Nanobody design against a Haladaptatus DUF7344 domain-containing protein

Target sequence: MAETRDDQRDDRTAVRRRTGITSSFRRAIQTLGLNALLRLPPEVYDALSSEHRRTVIGYLHENDGKATMAELATHLVTAGVESDEKRARTALRHIHLPKLAEGGLVEWVPHRETVVFGCLMGQ

Starting nanobody (both chains are numbered sequentially): QVQLQESGGGLVQPGGSLRLSCAASGDTFLIIGVGWYRQAPGHQRELVAVKIIRRDIEYTESVKGRFTISRDNARKMVYLQMNSLKPEDTAVYYCNAIKLRVTPDPPDAEDYWGQGTQVTVSS

Predicted starting complex, target first:
Amino acid sequence: MAETRDDQRDDRTAVRRRTGITSSFRRAIQTLGLNALLRLPPEVYDALSSEHRRTVIGYLHENDGKATMAELATHLVTAGVESDEKRARTALRHIHLPKLAEGGLVEWVPHRETVVFGCLMGQ
Amino acid sequence: QVQLQESGGGLVQPGGSLRLSCAASGDTFLIIGVGWYRQAPGHQRELVAVKIIRRDIEYTESVKGRFTISRDNARKMVYLQMNSLKPEDTAVYYCNAIKLRVTPDPPDAEDYWGQGTQVTVSS
Repeated sequence: MAETRDDQRDDRTAVRRRTGITSSFRRAIQTLGLNALLRLPPEVYDALSSEHRRTVIGYLHENDGKATMAELATHLVTAGVESDEKRARTALRHIHLPKLAEGGLVEWVPHRETVVFGCLMGQ
Repeated sequence: QVQLQESGGGLVQPGGSLRLSCAASGDTFLIIGVGWYRQAPGHQRELVAVKIIRRDIEYTESVKGRFTISRDNARKMVYLQMNSLKPEDTAVYYCNAIKLRVTPDPPDAEDYWGQGTQVTVSS
């Protein structure tokens, strides 16, 4: 199945899998959208566990996959997910953008103002 | 949503090569996995090759070393290069994309499929 290591030693099976309980029974489901969910790497799932991060992804969707830190901070406040832009900017820089980048959903590094959506197909 | 259209199938002699193409159109935002599956008459659809973000490319054992999945993100294309074809590779080949949906709570993922392209390897 989909097993991999993108960094360390690998391997498929053993263990490092944090998807928790991989009910093999679910693979028997081989049919619906649940099958796709079972293939998600844990870090992708974790990146999307926060309303803040889902809101950032939604904004990128509406803006051709691209936004500045300032635009995202304003959007989080306007959307009611953060209380003010200073808090939003701090949370984006130190918590949310790092987690989205770790999940492969955005291309961003700390000194960069622009956040670009990372995907397997272009926008 | 996402539309996938395969092309490049056909009749080929054993030992020959084919290159399948898959064009994606529609809202390709958040496609986090692409792949090829195949189905021979009377058999279940089986994985051929898949790439999911943050994971190594995975191939079913019988095609390793002979088939290569690749993509052109700017053109929204996925390819399957098939070399050293054998009669047992005869099947309808389907392009697959996995799109993450962040609007539901919790987020989920959905598979999209093309209509398939026939590959026939006969002596």

All structures and outcomes here come from computational predictions assessed at the interface, not from measurement.

1. Do histidine in place of Arg54 (CDR2) and alanine in place of Pro107 (CDR3) make the binder less effective? Result: Yes, predicted binding weakens. Histidine keeps the hydrogen bond to the target's Glu102 backbone but trades packing on Pro41, Gly103 and Gly104 for Glu43. Alanine leaves the target's Leu48 and Arg54 for Tyr45, and the pose shifts. Both side chains are shorter, so lost reach may matter.

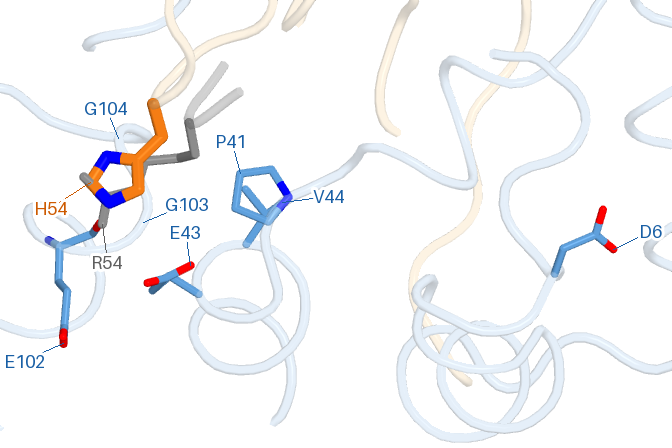
Histidine in place of Arg54 near target Pro41, Glu43 and Glu102, with the old side chain gray, the new orange and target residues blue. Each close-up shows one of several predicted models, with close polar atoms joined by dashes; some don't hold up in repeat predictions, and the text doesn't count them.

2. What verdict would you give phenylalanine in place of Leu100, in CDR3? Result: Unfavorable; modelled binding goes down. Leucine rests on the target's Leu48, while the ring also reaches Leu40, Val44 and Tyr45. But the binder moves, and its Asp27 loses a hydrogen bond to target His61. This greasy patch seemingly cannot take the ring without disturbing the fit elsewhere.

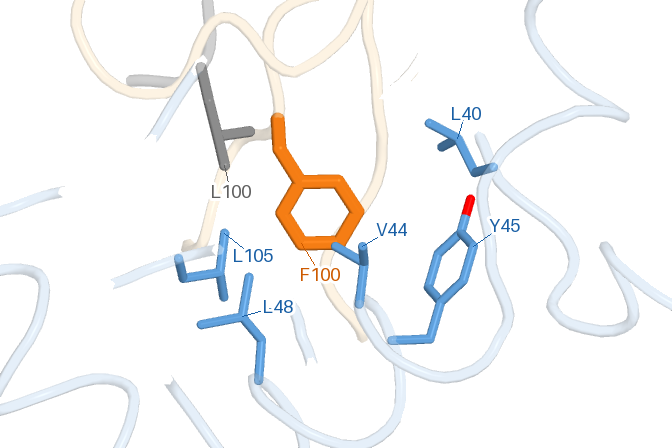
Phenylalanine in place of Leu100, among target Leu40, Val44, Tyr45 and Leu48.

3. With threonine in place of Val50 and lysine in place of Arg54, both in CDR2, is the candidate stronger than the running best? Result: Yes, it is predicted to be stronger, and both swaps stay. Threonine gives up a marginal contact with target Arg39. Lysine, still long and positive, holds the target's Pro41, Gly103 and Glu102 backbone. In a shifted pose, binder Arg55 hydrogen-bonds to the backbone of target Leu38 and Leu40, and binder Asp105 pairs with target Arg27, which may explain the gain.

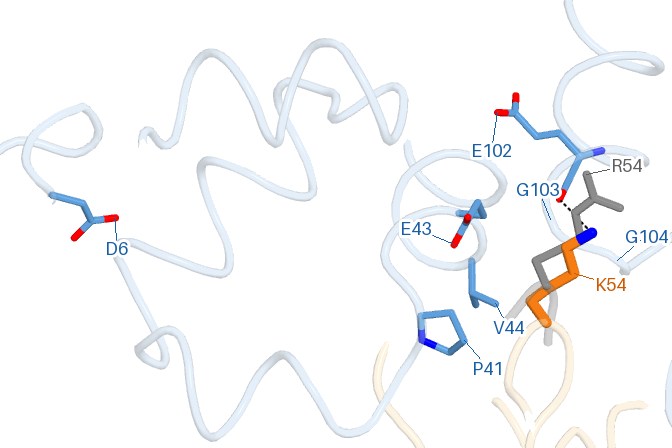
Lysine in place of Arg54, near target Pro41, Glu102 and Gly103.

4. Would phenylalanine in place of Ile31 (CDR1) and leucine in place of Asp105 (CDR3) hurt binding? Result: No real effect is expected, and neither is kept. Phenylalanine, like isoleucine, packs on target Met121 and bonds backbone to backbone with Leu120, a link needing no particular side chain. Leucine exchanges the salt bridge to target Arg27 for packing on target Arg54.

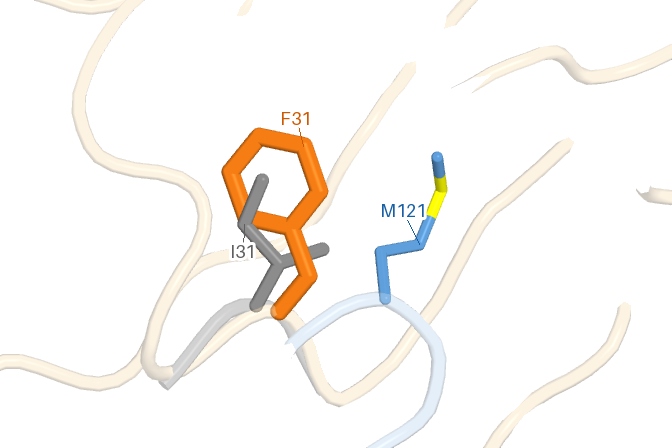
Phenylalanine in place of Ile31, beside target Met121.

5. What is the impact of arginine in place of Lys99 and valine in place of Pro107, both in CDR3? Result: Predicted binding strength increases, and this becomes the running best. Arginine grazes target His61, where lysine had no steady partner. Valine only brushes the target's Leu48 and Arg54, whereas proline packed on Tyr45 and Leu48. The benefit may be indirect: binder Asp27, Lys76 and Val102 gain contacts with target His61, Met121 and Ile57 respectively, although binder Arg55 loses its bonds to Leu38 and Leu40.

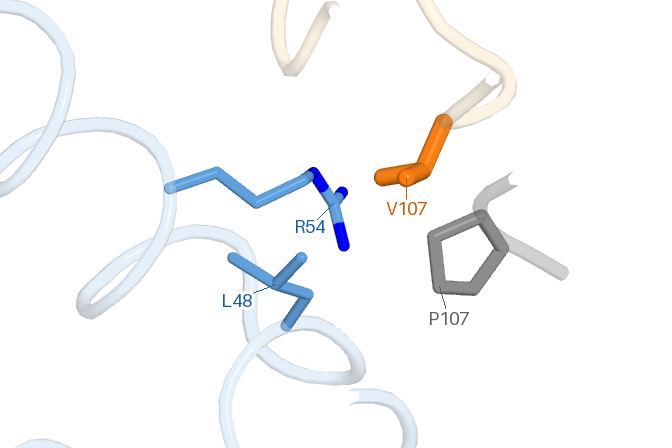
Valine in place of Pro107 near target Leu48 and Arg54, with the old binder laid onto the new pose.

6. Does valine in place of Ile32, in CDR1, make the binder less effective? Result: No, it is modelled as equally effective, and isoleucine stays. Either branched side chain packs on the target's Leu40 and Cys119, so isoleucine's extra carbon appears dispensable.

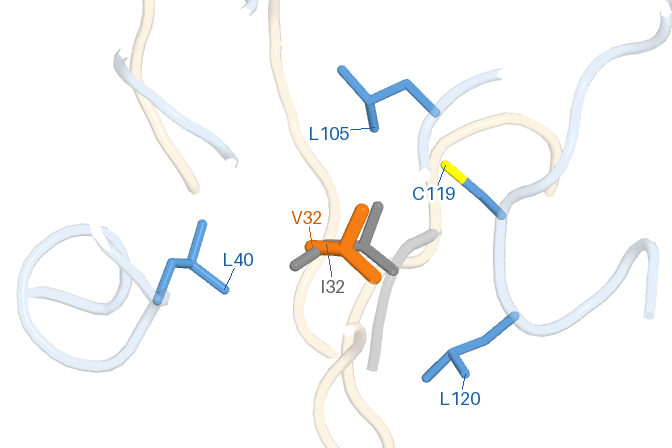
Valine in place of Ile32, near target Leu40 and Cys119.

7. What is your verdict on threonine in place of Ile52 (CDR2) with glutamate in place of Asp108 (CDR3)? Result: Very unfavorable; predicted binding falls sharply. Threonine still meets target Pro41, neither acid at 108 has a steady partner, and binder Lys76 loses its bond to the target's Met121 backbone. A polar group may suit the proline ring poorly, but the contacts do not explain so large a drop.

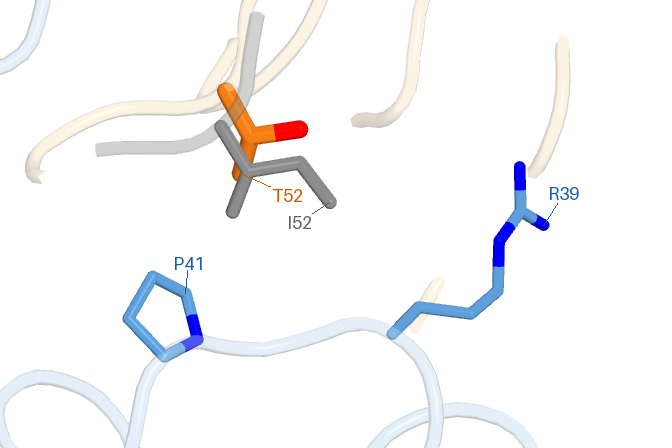
Threonine in place of Ile52, near target Arg39 and Pro41.

8. Is a candidate with asparagine in place of Asp27 (CDR1) and glutamine in place of Asp105 (CDR3) stronger than the running best? Result: No, it is computed to be weaker. Asparagine keeps the hydrogen bond to target His61 but not the packing. Glutamine merely skims target Arg54, with which aspartate had formed a salt bridge. Each swap removes a negative charge, and either could be responsible.

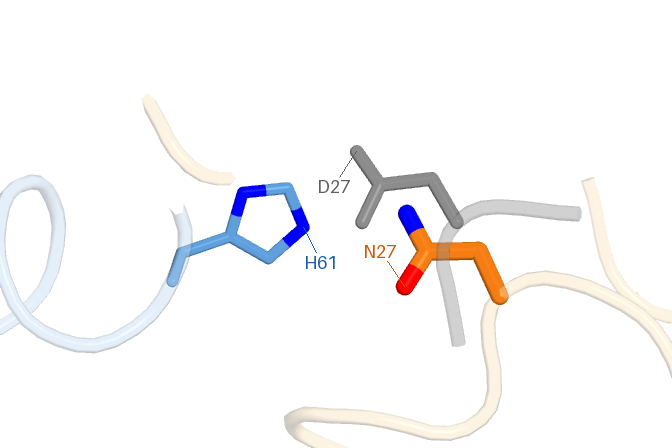
Asparagine in place of Asp27, beside target His61.

9. Would phenylalanine in place of Leu100 and leucine in place of Ala109, both in CDR3, hurt binding? Result: Yes, they are predicted to hurt. The ring keeps target Leu48 and exchanges Leu40 for Val44 and Leu105. Leucine at 109 adds target Leu32 and Leu40 to alanine's contact with Ala36. Broader hydrophobic contact does not pay, and phenylalanine is the likelier suspect, having already fared worse alone.

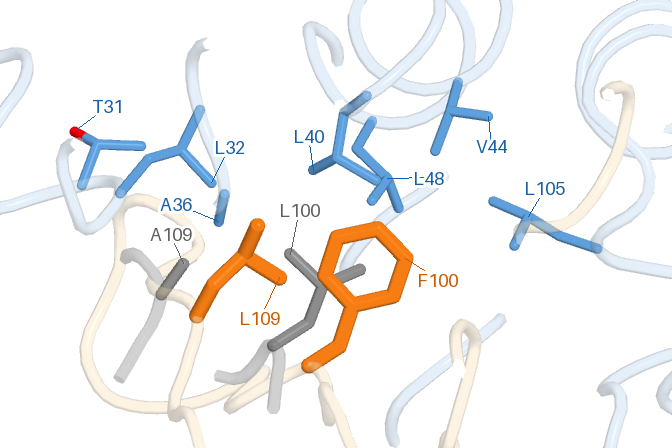
Phenylalanine in place of Leu100 and leucine in place of Ala109, near target Leu32, Ala36, Leu40 and Leu48.

10. What impact does glutamate in place of Pro106, in CDR3, have? Result: Modelled binding strength increases, and the swap is carried forward. Proline had no steady contact, and glutamate scarcely reaches target Arg54. That arginine now bonds to the backbone of binder Pro104 and no longer pairs with Asp105. Binder Val34 and Ile98 gain packing on target Leu120 and Ala36 respectively. Removing a rigid proline may let the loop settle better.

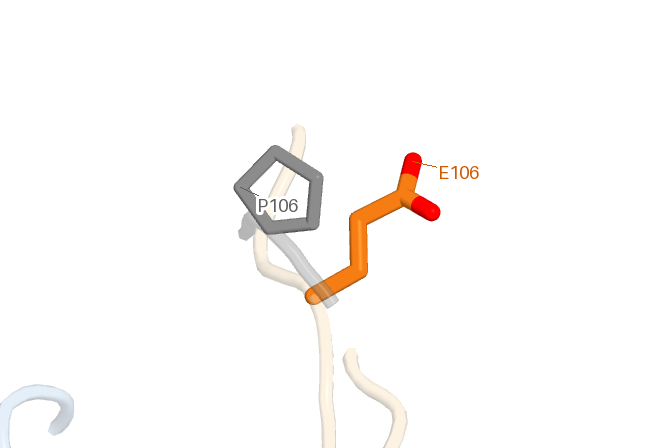
Glutamate in place of Pro106, with no target residue close enough to draw.

11. Do valine in place of Ile32 (CDR1) and serine in place of Asp105 (CDR3) make the binder less effective? Result: No, it is predicted to be about as effective, and the running best stands. Valine preserves the packing on target Leu40. Serine removes a negative charge close to target Glu51, but binder Val34, Ile52 and Ile98 lose packing, perhaps offsetting any relief.

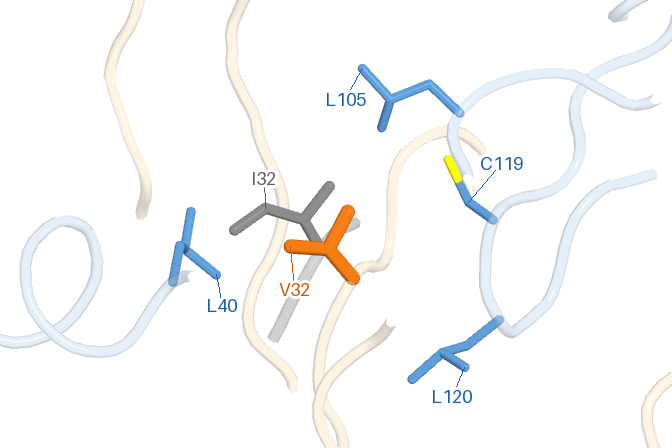
Valine in place of Ile32, near target Leu40 and Leu120.

12. How would you judge tyrosine in place of Leu30 (CDR1) with asparagine in place of Asp111 (CDR3)? Result: Unfavorable; computed binding goes down. Tyrosine retains the target's Ile57 and Phe117 and adds Leu105. Asparagine loses aspartate's salt bridge to target Arg39 and hydrogen bond to the Ala36 backbone. The pose shifts, loosening the hold on target His61. The missing charge is a plausible cause, though the ring's bulk could contribute.

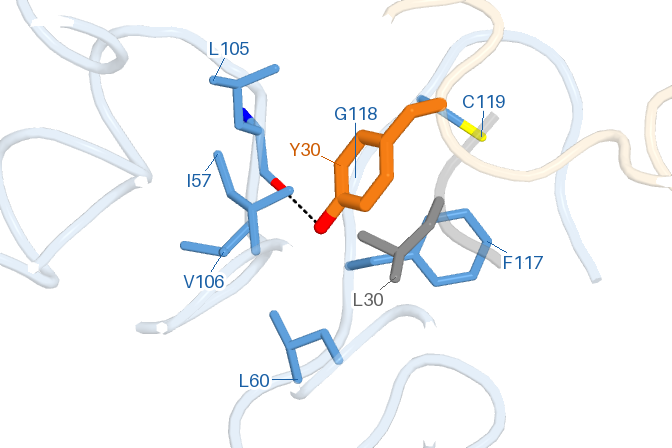
Tyrosine in place of Leu30, near target Ile57, Leu105 and Phe117.

13. With tyrosine in place of Val102 and asparagine in place of Thr103, both in CDR3, is the candidate stronger than the running best? Result: No, it is predicted to be weaker. Valine sits against the target's Leu48, Arg54 and Ile57; tyrosine keeps only Arg54 and adds Gly58. Position 103 just grazes that arginine either way. Binder Leu30 also loses Ile57, suggesting that the ring fits this hydrophobic spot poorly.

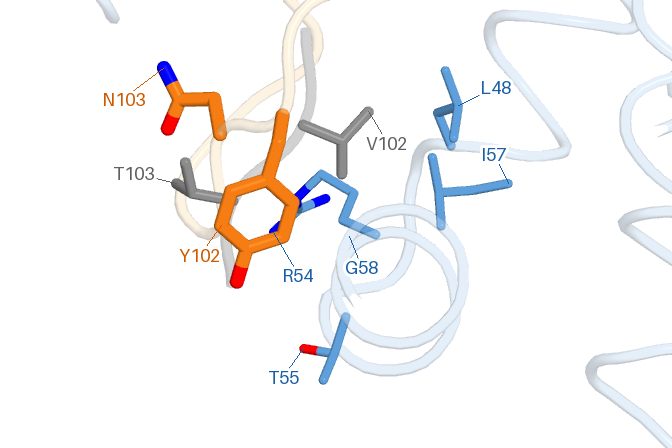
Tyrosine in place of Val102 and asparagine in place of Thr103, near target Leu48, Arg54, Ile57 and Gly58.

14. Would tyrosine in place of Ile32 (CDR1) and isoleucine in place of Val107 (CDR3) hurt binding? Result: Yes, they are expected to hurt badly. The target partners are unchanged: Leu40 for position 32, Leu48 and Arg54 for 107. Yet the pose moves, and binder Lys51, Ile98 and Arg99 lose their respective contacts with target Leu120, Ala36 and His61. Added bulk may be crowding the interface, with tyrosine the bigger change.

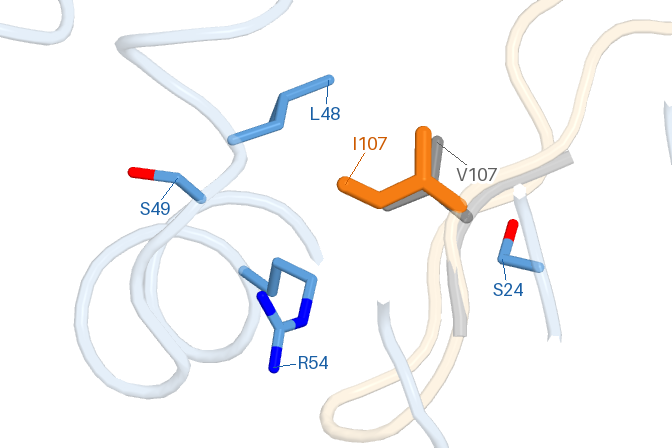
Isoleucine in place of Val107 near target Leu48 and Arg54, with the old binder laid onto the new pose.

15. What is the impact of valine in place of Ile31 (CDR1) and tyrosine in place of Asp105 (CDR3)? Result: Predicted binding strength is essentially unaffected, and neither is adopted. Valine maintains the backbone bond to target Leu120 and the packing on Met121. Tyrosine removes the like charge near target Glu51 but only brushes it and Arg54. Both positions appear tolerant.

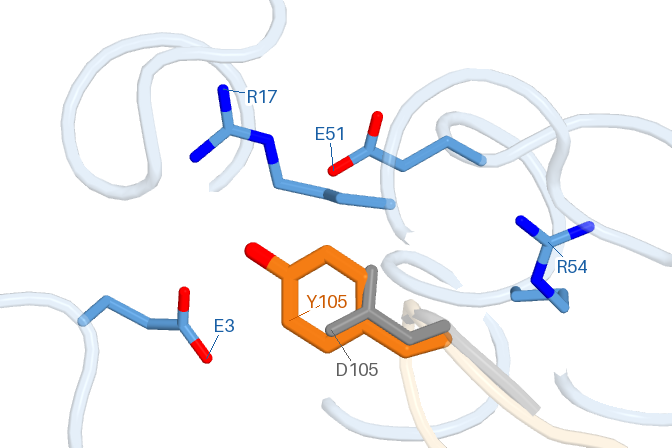
Tyrosine in place of Asp105 near target Glu51 and Arg54, with the old binder laid onto the new pose.

16. Does glutamate in place of Arg55, in CDR2, make the binder less effective? Result: Yes, far less effective in the prediction. Both pack on target Pro41, but glutamate cannot donate arginine's hydrogen bond to the target's Arg39 backbone. It also brings negative charge toward the region of target Glu43. These changes plausibly drive the shift in pose, in which binder Phe29 and Ile52 lose packing despite new CDR3 contacts.

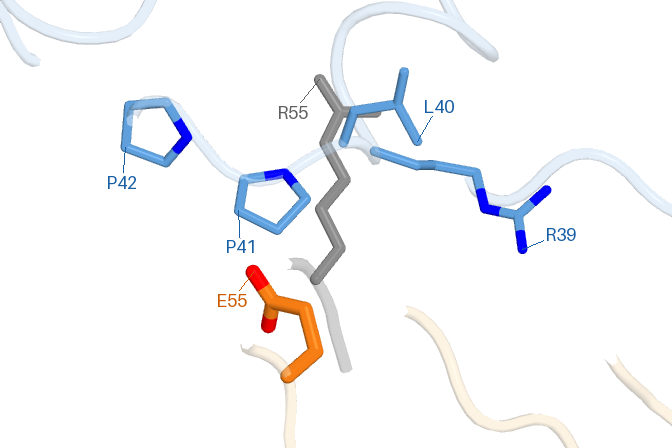
Glutamate in place of Arg55, near target Arg39, Leu40 and Pro41.

17. What verdict would you give threonine in place of Ile31 (CDR1) with glutamate in place of Ala109 (CDR3)? Result: Unfavorable; modelled binding goes down. Threonine still packs on target Met121, but its backbone bond moves from Leu120 to Cys119. Glutamate gains a salt bridge to target Arg39 while abandoning alanine's packing on Ala36 and Leu37. The pose shifts and binder Asp27 and Phe29 lose packing, apparently outweighing the new charge pair.

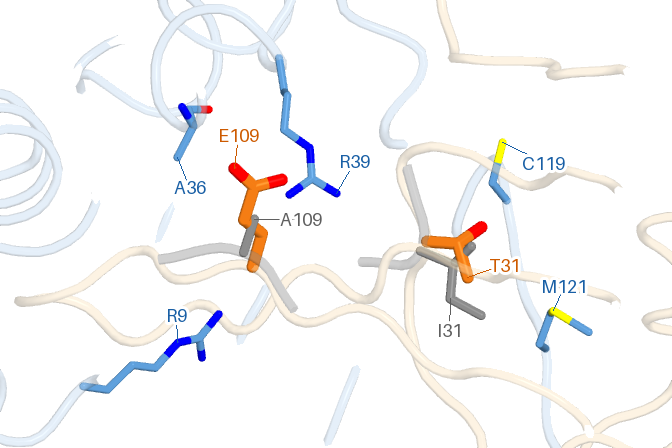
Glutamate in place of Ala109 and threonine in place of Ile31 near target Arg39, Cys119 and Met121, with the old binder laid onto the new pose.

The best design is candidate 10, carrying Thr50, Lys54, Arg99, Glu106 and Val107. It is predicted to bind far better than the start, with a confidently modelled interface.

Its sequence: QVQLQESGGGLVQPGGSLRLSCAASGDTFLIIGVGWYRQAPGHQRELVATKIIKRDIEYTESVKGRFTISRDNARKMVYLQMNSLKPEDTAVYYCNAIRLRVTPDEVDAEDYWGQGTQVTVSS

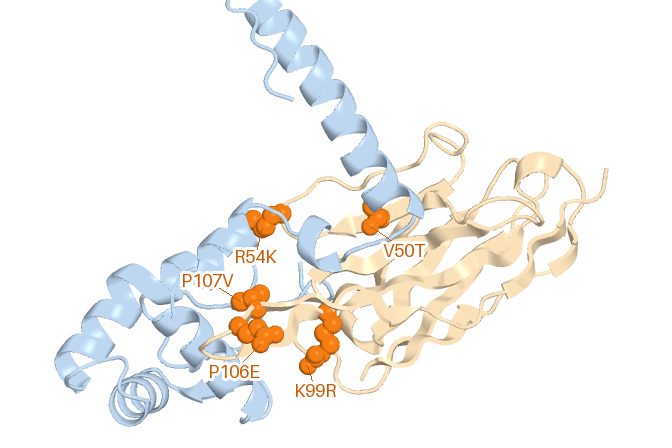
The final complex, with the target pale blue, the binder pale orange and side chains that differ from the start as orange spheres.

What does this target want? The predictions favor compact hydrophobic side chains on its nonpolar patches: binder Leu30 on Ile57 and Phe117, isoleucine or valine at 32 and Leu100 on Leu40, Val102 and Val107 on Leu48, Ile52 on Pro41, and Ala109 on Ala36. Binder position 31 bonds to target Leu120 through its backbone and accepts several hydrophobic side chains.

They also favor well-placed charges: binder Lys54 and Arg55 reaching target backbone around Glu102 and Arg39, Asp111 pairing with Arg39, and Asp27 and Arg99 bonding to His61. In CDR3, glutamate is preferred to proline at 106, while 105 is permissive.

The clearest things to avoid, each tested alone, are glutamate at binder position 55 and phenylalanine at 100. Tyrosine at 30, 32 or 102, threonine at 31 or 52, larger residues at 109 and neutralizing Asp27 or Asp111 also look unfavorable, though each came paired with another swap.